# Substitutions in an antibody against the S4 domain of a tyrosine–tRNA ligase

The binder covered a largely hydrophobic surface on the S4 RNA-binding domain of tyrosine–tRNA ligase from Orientia tsutsugamushi. This surface comprised the end of a helix, neighbouring loops and the C-terminal strand.

Target: IPITELLVTIGLAKTKSEGKRLIQGNGIRINNIKVNNINLVVQLHDFIDQVITVSLGKKCHILVKI

Starting antibody Fv: VH: QVQLVQSGAEVKKPGSSVKVSCKASGGSVRNYFISWVRQAPGQGLEWMGWILPIAGRINYAQKFQGRVIITADESSNTAYMELNSLKSEDTAVYYCAKYPFYSSDSSSAVLGFYLDIWGQGTMVTVSS VL: DIVLTQTPLSLPVSLGDQASISCRSSQSLLLLFGIYFLHWYLQKPGQSPKLLIYKVSNRFSGVPDRFSGSGSGTDFTLKISRVEAEDLGVYFCSQYTSNGRETFGAGTKLELK

Co-folded model of the target and the binder:
Amino acid sequence: IPITELLVTIGLAKTKSEGKRLIQGNGIRINNIKVNNINLVVQLHDFIDQVITVSLGKKCHILVKI
Amino acid sequence: QVQLVQSGAEVKKPGSSVKVSCKASGGSVRNYFISWVRQAPGQGLEWMGWILPIAGRINYAQKFQGRVIITADESSNTAYMELNSLKSEDTAVYYCAKYPFYSSDSSSAVLGFYLDIWGQGTMVTVSS
Amino acid sequence: DIVLTQTPLSLPVSLGDQASISCRSSQSLLLLFGIYFLHWYLQKPGQSPKLLIYKVSNRFSGVPDRFSGSGSGTDFTLKISRVEAEDLGVYFCSQYTSNGRETFGAGTKLELK
């Protein structure tokens, strides 16, 4: 899944364009690793024990479970 | 376990507004992912919108955009749905329901987004 | 938004019958990692809906094994191997999209005869 689509799906961004802006502003981390590429595709192997952590800034952390 | 208890039935006139409450127990409403669904008499379920308070995010169904306001108040541990400019076709039972919560910390979003706990429903009757 | 079409809208049965309910989507539901966000709820008369099956085929806690779900793409099915009186009510399928929106099918009423 494209990272911007995931951000909209889980409610961290209202639109894919807002998702892109959040990434460009270094506001998004996946498993505590900064996302630098707005075209990043999140894959099944990015999940650890069925969980991926998506962070918005320093204070908002969402554990996404499949 | 988690429970969602809704406010009582209401009778409203056309053109007015209604605000239905959904009090959470078994956890903080801040960490809940709450959806609002209505059902007109004899009809199916209609999704209205959801709120994810931890992320400060709200999403509304297109049909209700501009008429519905969904909020959450952490201090009272209660979510609210307000529907404005009521018409007779808004007569329905209004439900709050939650998506699953799995967290080692304080919040999570479960991919799958199924509604596992439902409130008891609130009948809102709109008549002149 | 995605439209879910349930068939039949009314399904009269005798107790002990097998029942089968179809849910078809206007678009493919394969959204994330091969997971279909397609779920089934049962609403008994006078009650709130209750989750029955989630993510196509997973039975929710306390749901008897006579209930099973299957499907992929646009076609999904709920089956009840032997209908009991407690199974009567209205069955709804639902889906959640990558745009954060949810829709329900119109419902299938499972009733005697």

All structures and binding changes here were computed, reflecting a model's assessment of each interface rather than measurement. Numbering runs sequentially along each chain. Each step modified the parent sequence, the best design up to that point.

## Step 1: heavy-chain S107D + V110T

In CDR-H3, Ser107 grazed target His61, Ile62 and Leu63, and Val110 grazed target Lys65. For predicted binding, S107D + V110T was highly beneficial and became the parent sequence.

Asp107 lay against target Lys59 and formed a backbone hydrogen bond with His61, while Thr110 met target Leu63. Heavy-chain Ala109 and Leu111 also made new backbone bonds to the strand. Better strand pairing probably helped, though neither substitution was tested alone.

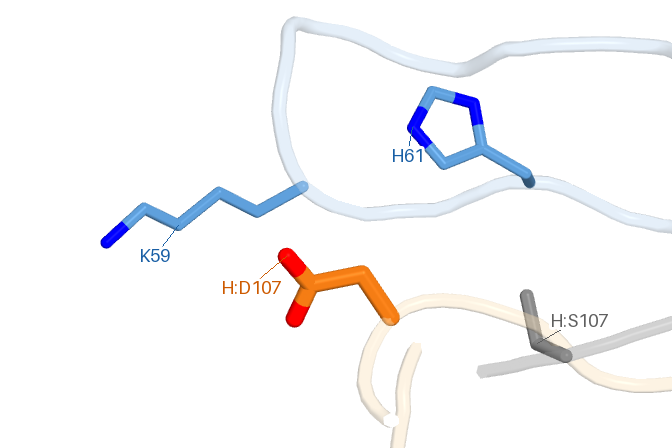
Heavy-chain S107D by target Lys59 and His61, with the old binder overlaid on the new pose (old side chain gray, new orange, target blue). Only one of the repeated predictions is pictured each time, with dashes for its possible hydrogen bonds; only those that persist from model to model count as bonds in the text.

## Step 2: heavy-chain I54A + light-chain S98G

Ile54 in CDR-H2 rested on target Cys60, and Ser98 in CDR-L3 hydrogen-bonded through its backbone to target Thr9. With these substitutions, the binder likely ranked far below the parent sequence.

Gly98 kept those bonds, but Ala54 hardly reached target Cys60, and heavy-chain Asp107 left target Lys59. Lost hydrophobic contact and glycine's flexibility were both plausible costs.

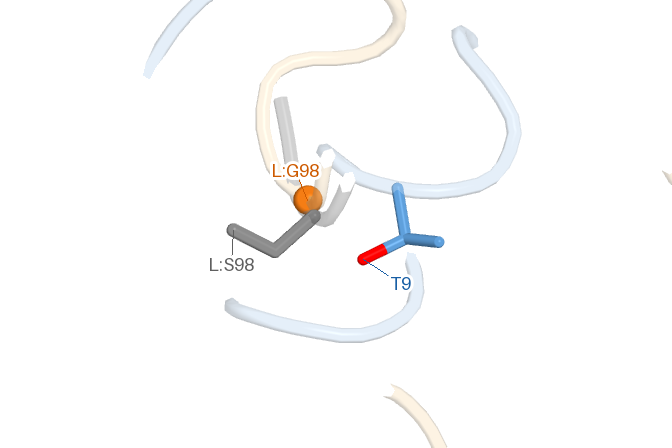
Light-chain S98G beside target Thr9.

## Step 3: heavy-chain R57K + A109G

Arg57 in CDR-H2 lay against target Leu12 and bonded to its backbone. Ala109 paired with the backbone of target His61 and Leu63. With both replaced, the binder was predicted to underperform the parent sequence badly.

No reliable pose emerged. Glycine may have loosened the paired segment, though lysine's share was unknown.

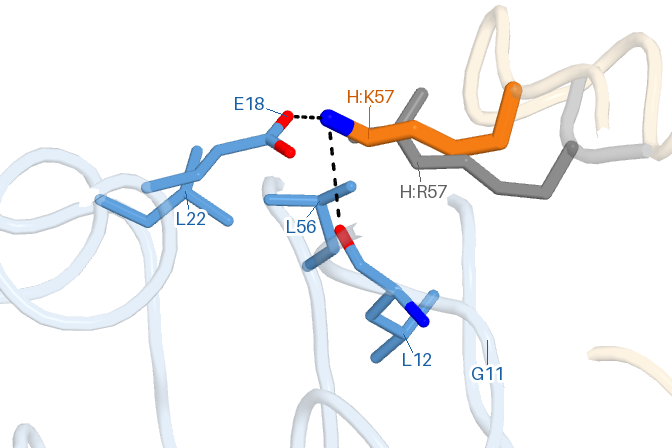
Heavy-chain R57K near target Gly11, Leu12, Glu18, Leu22 and Leu56.

## Step 4: heavy-chain Y102L + light-chain G100A

Tyr102 in CDR-H3 leaned on target Lys65, and Gly100 in CDR-L3 skimmed target Val8 and Thr9. For modelled binding, the pair was beneficial and was carried forward.

Leu102 retained the contact with target Lys65, and Ala100 also brushed target Gly11. These small differences did not explain the gain, although alanine may have steadied its loop.

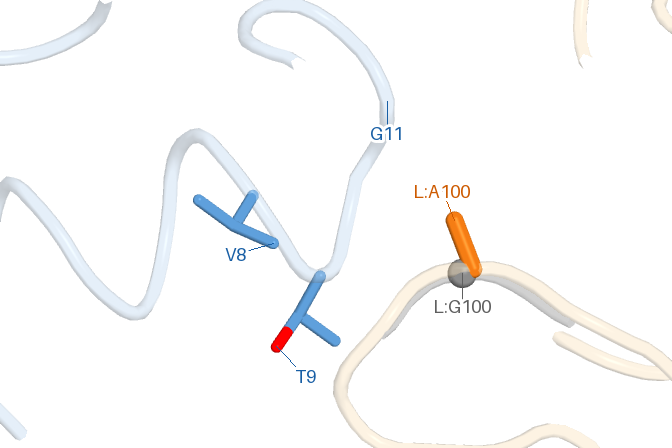
Light-chain G100A near target Val8, Thr9 and Gly11.

## Step 5: heavy-chain W50Y + F113W + light-chain S98F

Trp50 in CDR-H2 covered target Gly11, Phe113 in CDR-H3 touched target Val64, and Ser98 bonded to target Thr9. The variant likely ranked well below the parent sequence.

The model could not place it convincingly. Added bulk at two positions may have crowded the interface while the smaller Tyr50 covered less.

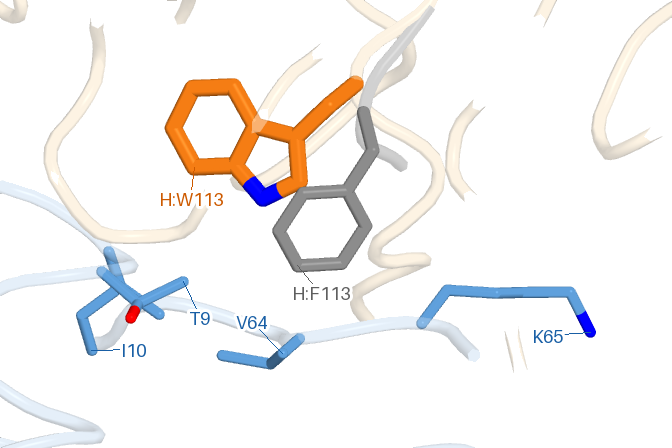
Heavy-chain F113W, overlaid on the earlier pose, near target Thr9, Ile10, Val64 and Lys65.

## Step 6: heavy-chain R57Q + light-chain Y96K + S98N

Arg57 bonded to target Leu12, while Tyr96 and Ser98 in CDR-L3 bonded to target Thr9, which the tyrosine also leaned against. With these substitutions, predicted binding fell far short of the parent sequence.

The pose became uncertain, perhaps because anchors on both chains were disturbed together.

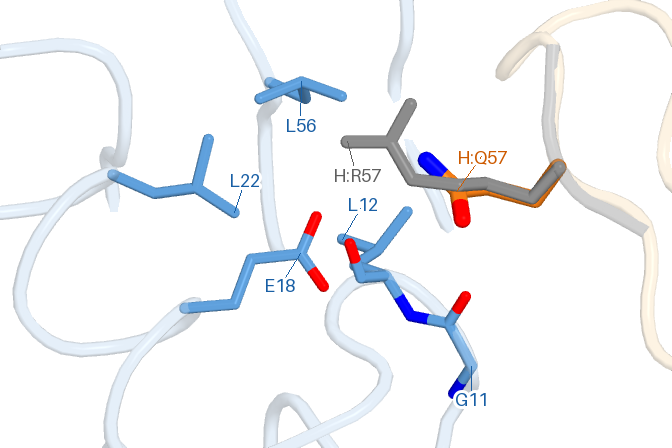
Heavy-chain R57Q, overlaid on the earlier pose, near target Gly11, Leu12 and Glu18.

## Step 7: heavy-chain R30P + light-chain F33N

Arg30 in CDR-H1 only brushed target Lys59. Phe33 in CDR-L1 nestled among target Ile1, Val42, Gln43, Leu44 and Phe47. For predicted binding, the pair was severely detrimental.

No dependable complex was found. A small polar asparagine was probably a poor match for that greasy patch, though proline could also have distorted CDR-H1.

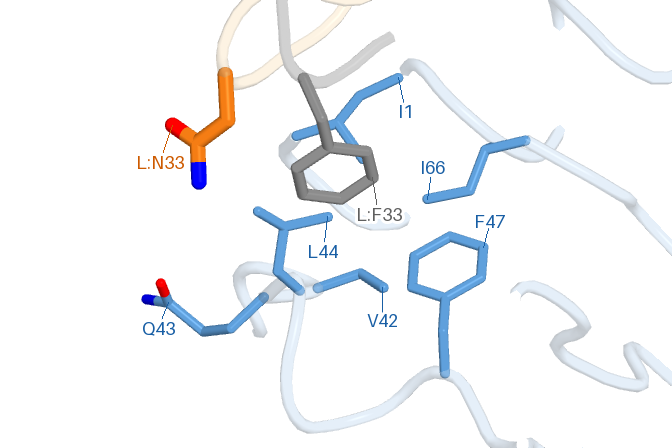
Light-chain F33N near target Ile1, Val42, Gln43, Leu44, Phe47 and Ile66.

## Step 8: heavy-chain I54L + L102R + A109E

Ile54 touched target Cys60, Leu102 touched target Lys65, and Ala109 paired with the target strand. The resulting binder likely ranked far beneath the parent sequence.

The pose shifted. Leu54 reached target Lys59 and Cys60, but Arg102 left target Lys65, and Glu109 and heavy-chain Asp107 lacked the earlier backbone bonds. The new charges may have upset the strand pairing.

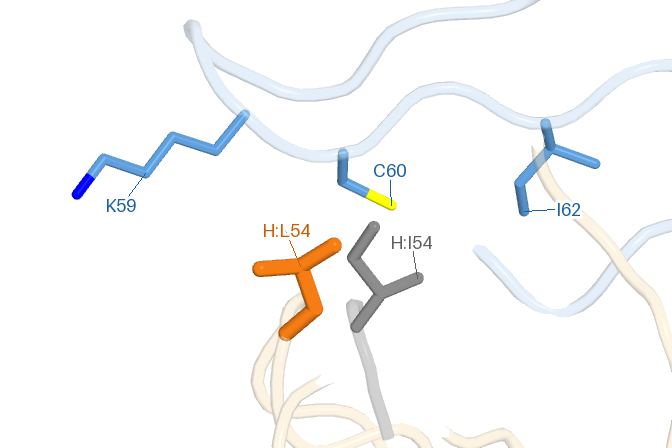
Heavy-chain I54L near target Lys59, Cys60 and Ile62.

## Step 9: heavy-chain L102F + L111D

Leu102 rested on target Lys65. Leu111 in CDR-H3 contacted target Ile10 and made backbone bonds with target Leu63 and Lys65. With both changed, the binder was expected to underperform the parent sequence by a wide margin.

Its placement was unresolved. Burying aspartate against isoleucine would cost hydration without supplying a counter-charge, making L111D the likelier cause.

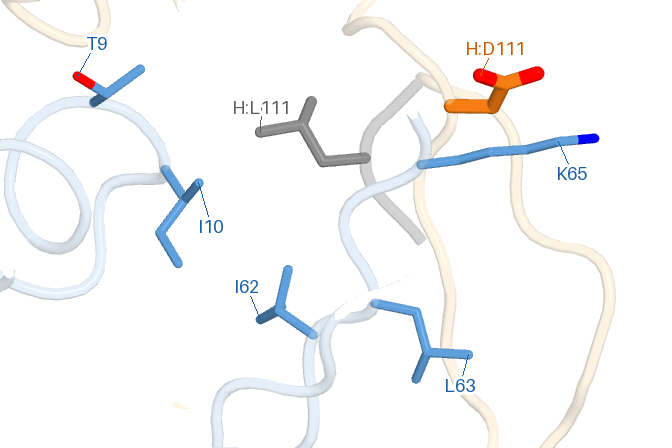
Heavy-chain L111D near target Thr9, Ile10, Ile62, Leu63 and Lys65.

## Step 10: heavy-chain S103M + T110F

Ser103 and Thr110, both in CDR-H3, lightly touched target Leu63. For computed binding, S103M + T110F was strongly detrimental.

Phe110 lay across target Leu63 and Lys65, while Met103 found no stable partner. Heavy-chain Leu102 and Asp107 lost their contacts with target Lys65 and Lys59, respectively. Together, the larger side chains may have reshaped the loop.

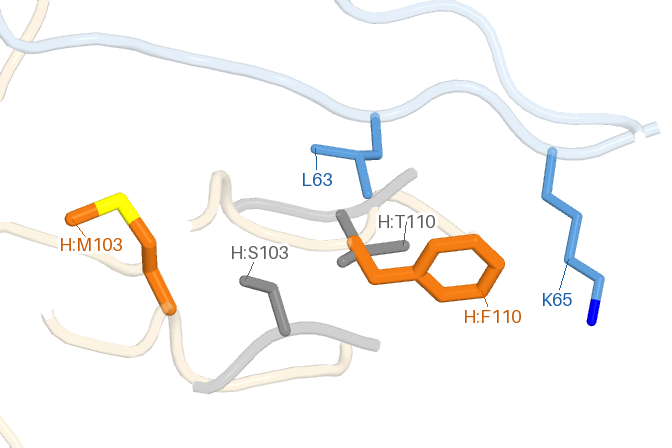
Heavy-chain T110F + S103M near target Leu63 and Lys65.

## Step 11: heavy-chain R30G + R57K + L111F

Arg30 grazed target Lys59, Arg57 held target Leu12, and Leu111 sat against target Ile10 while pairing with the strand. This variant likely ranked much lower than the parent sequence.

Lys57 and Phe111 preserved their predecessors' contacts, and Lys57 added a salt bridge to target Glu18. However, Gly30 made no lasting contact, and heavy-chain Asp107 released target Lys59 and His61. Losing that end of the strand may have outweighed the bridge.

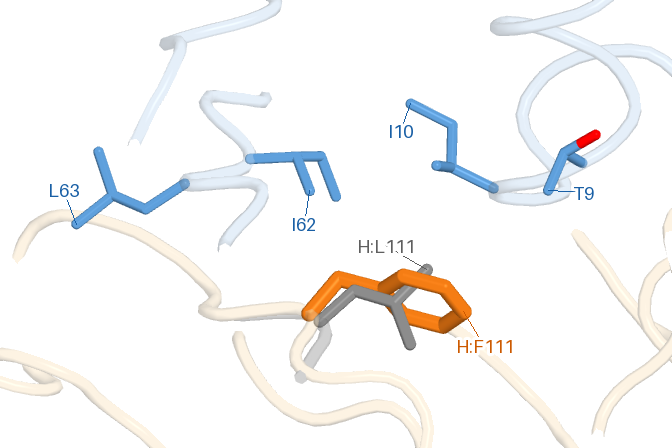
Heavy-chain L111F near target Thr9, Ile10, Ile62 and Leu63.

## Step 12: heavy-chain L102E + light-chain F37W + S98R

Leu102 contacted target Lys65, Phe37 in CDR-L1 skimmed target Ile66, and Ser98 bonded to target Thr9. With these replaced, the modelled binder greatly underperformed the parent sequence.

Glu102 and Arg98 formed salt bridges with target Lys65 and Glu5, respectively. Trp37 met target Ile66, which light-chain Leu32 no longer touched. The contacts did not readily explain the drop, but exposed salt bridges often add little because water competes for them.

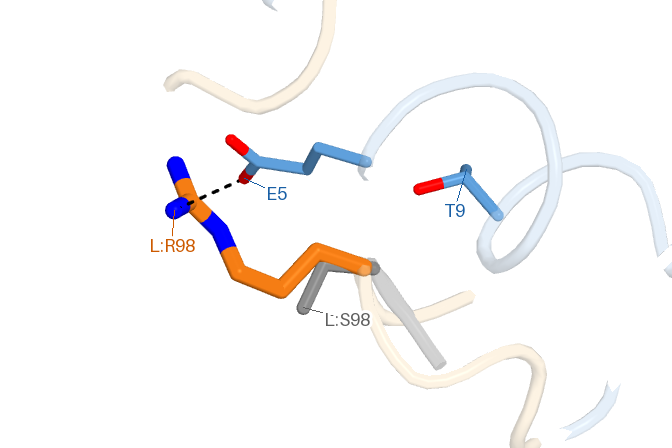
Light-chain S98R near target Glu5 and Thr9.

## Step 13: heavy-chain F33M + light-chain Y96F

Phe33 in heavy-chain CDR-H1 brushed target Ile10, while Tyr96 lay against target Thr9 and bonded to its backbone. For predicted binding, the pair was detrimental.

Met33 had no consistent contact. Phe96, lacking the hydroxyl, lost the hydrogen bond and only skimmed target Thr9, a plausible contributor to the decline.

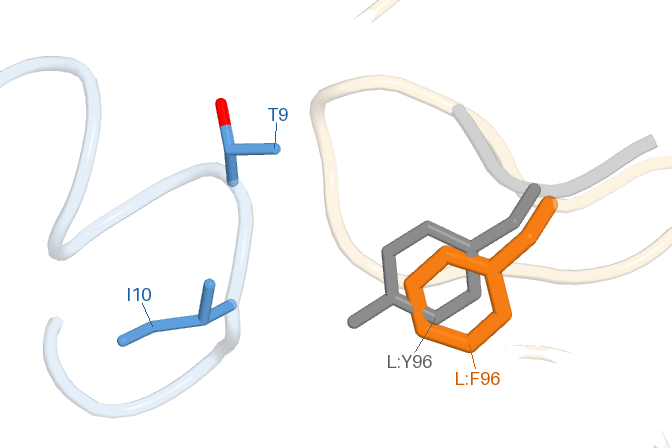
Light-chain Y96F near target Thr9 and Ile10.

## Step 14: heavy-chain R30N + D107S + light-chain A100P

Arg30 grazed target Lys59, Asp107 engaged target Lys59 and His61, and Ala100 skimmed target Val8, Thr9 and Gly11. The variant likely ranked far below the parent sequence.

Asn30 and Pro100 made no persistent contacts, and Ser107 merely brushed target His61, with no backbone bond. Serine again seemed too short here, though proline may also have strained CDR-L3.

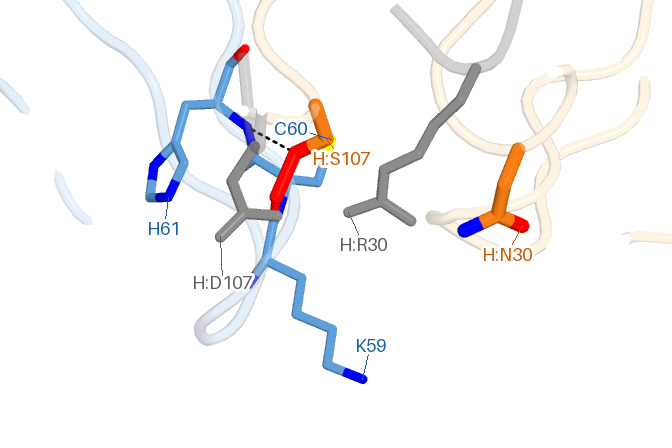
Heavy-chain D107S + R30N near target Lys59, Cys60 and His61.

## Step 15: heavy-chain Y99F + D107N + G112A

Within CDR-H3, Tyr99 had no regular target partner, Asp107 engaged target Lys59 and His61, and Gly112 grazed target Lys65. With these substitutions, the binder was predicted to outperform the parent sequence, which it replaced.

Asn107 kept aspartate's contacts, suggesting that negative charge was unnecessary. Phe99 stayed clear of the target, Ala112 settled against target Lys65, and heavy-chain Leu111 gained target Ile62. A firmer, better-fitting loop was a possible explanation.

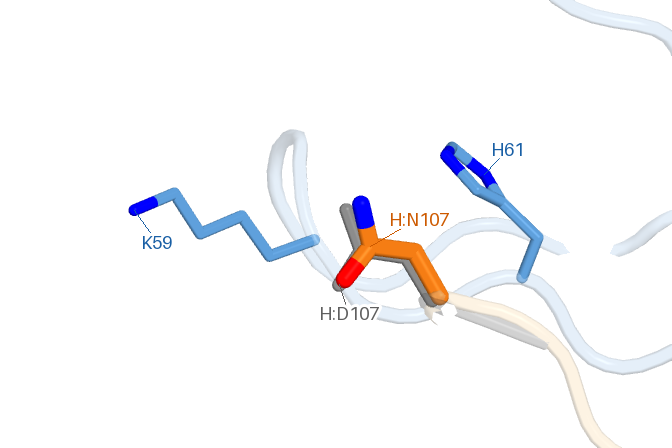
Heavy-chain D107N beside target Lys59 and His61.

## Step 16: heavy-chain L102W + T110Y + light-chain S98R

Leu102 touched target Lys65, Thr110 grazed target Leu63 and Lys65, and Ser98 bonded to target Thr9. For predicted binding, the combination was about neutral, and the parent sequence was retained.

Trp102 still met target Lys65, Tyr110 rested on target Leu63, and Arg98 bonded to target Thr9 through its backbone. These positions apparently could accept bulk, so size at any one of them was unlikely to explain the earlier losses by itself.

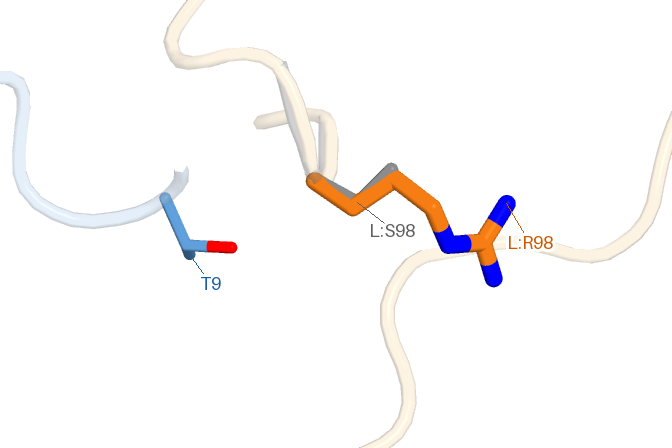
Light-chain S98R beside target Thr9.

## The final design

The best design came from step 15 and was predicted to bind far better than the start, with a confidently modelled interface. It carried heavy-chain Y99F + Y102L + S107N + V110T + G112A and light-chain G100A.

Final sequence: VH: QVQLVQSGAEVKKPGSSVKVSCKASGGSVRNYFISWVRQAPGQGLEWMGWILPIAGRINYAQKFQGRVIITADESSNTAYMELNSLKSEDTAVYYCAKFPFLSSDSNSATLAFYLDIWGQGTMVTVSS VL: DIVLTQTPLSLPVSLGDQASISCRSSQSLLLLFGIYFLHWYLQKPGQSPKLLIYKVSNRFSGVPDRFSGSGSGTDFTLKISRVEAEDLGVYFCSQYTSNARETFGAGTKLELK

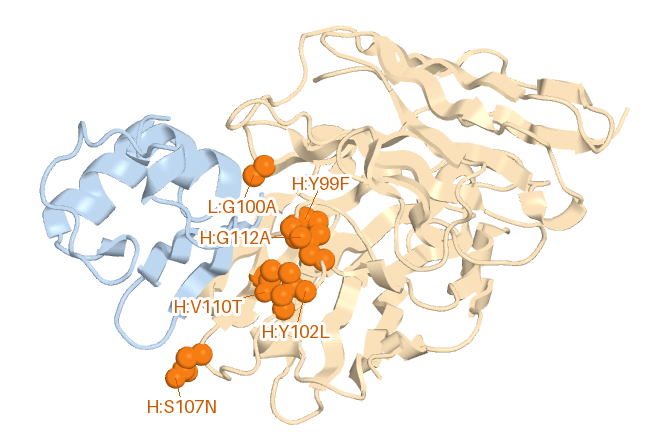
The final complex, with the target pale blue, the binder pale orange and side chains differing from the start as orange spheres.

## What the target wanted from a binder

The predictions favored backbone pairing of heavy-chain positions 107, 109 and 111 with target His61, Leu63 and Lys65. Asparagine or aspartate suited heavy-chain 107, alanine suited 109 and 112, and leucine suited 111, against target Ile10 and Ile62.

Around that pairing, they favored light-chain Phe33 in the hydrophobic patch by target Phe47, and light-chain Tyr96 bonding to target Thr9. Heavy-chain Trp50, Ile54, Arg57 and Phe113 covered target Gly11, Cys60, Leu12 and Val64, respectively. Heavy-chain 102 took leucine or tryptophan against target Lys65.

They disfavored variants that put polar groups into the hydrophobic sites, glycine or glutamate at heavy-chain 109, or a charge at heavy-chain 102. New salt bridges never rescued a design. Because substitutions always came in groups, these preferences remained inferences about individual positions.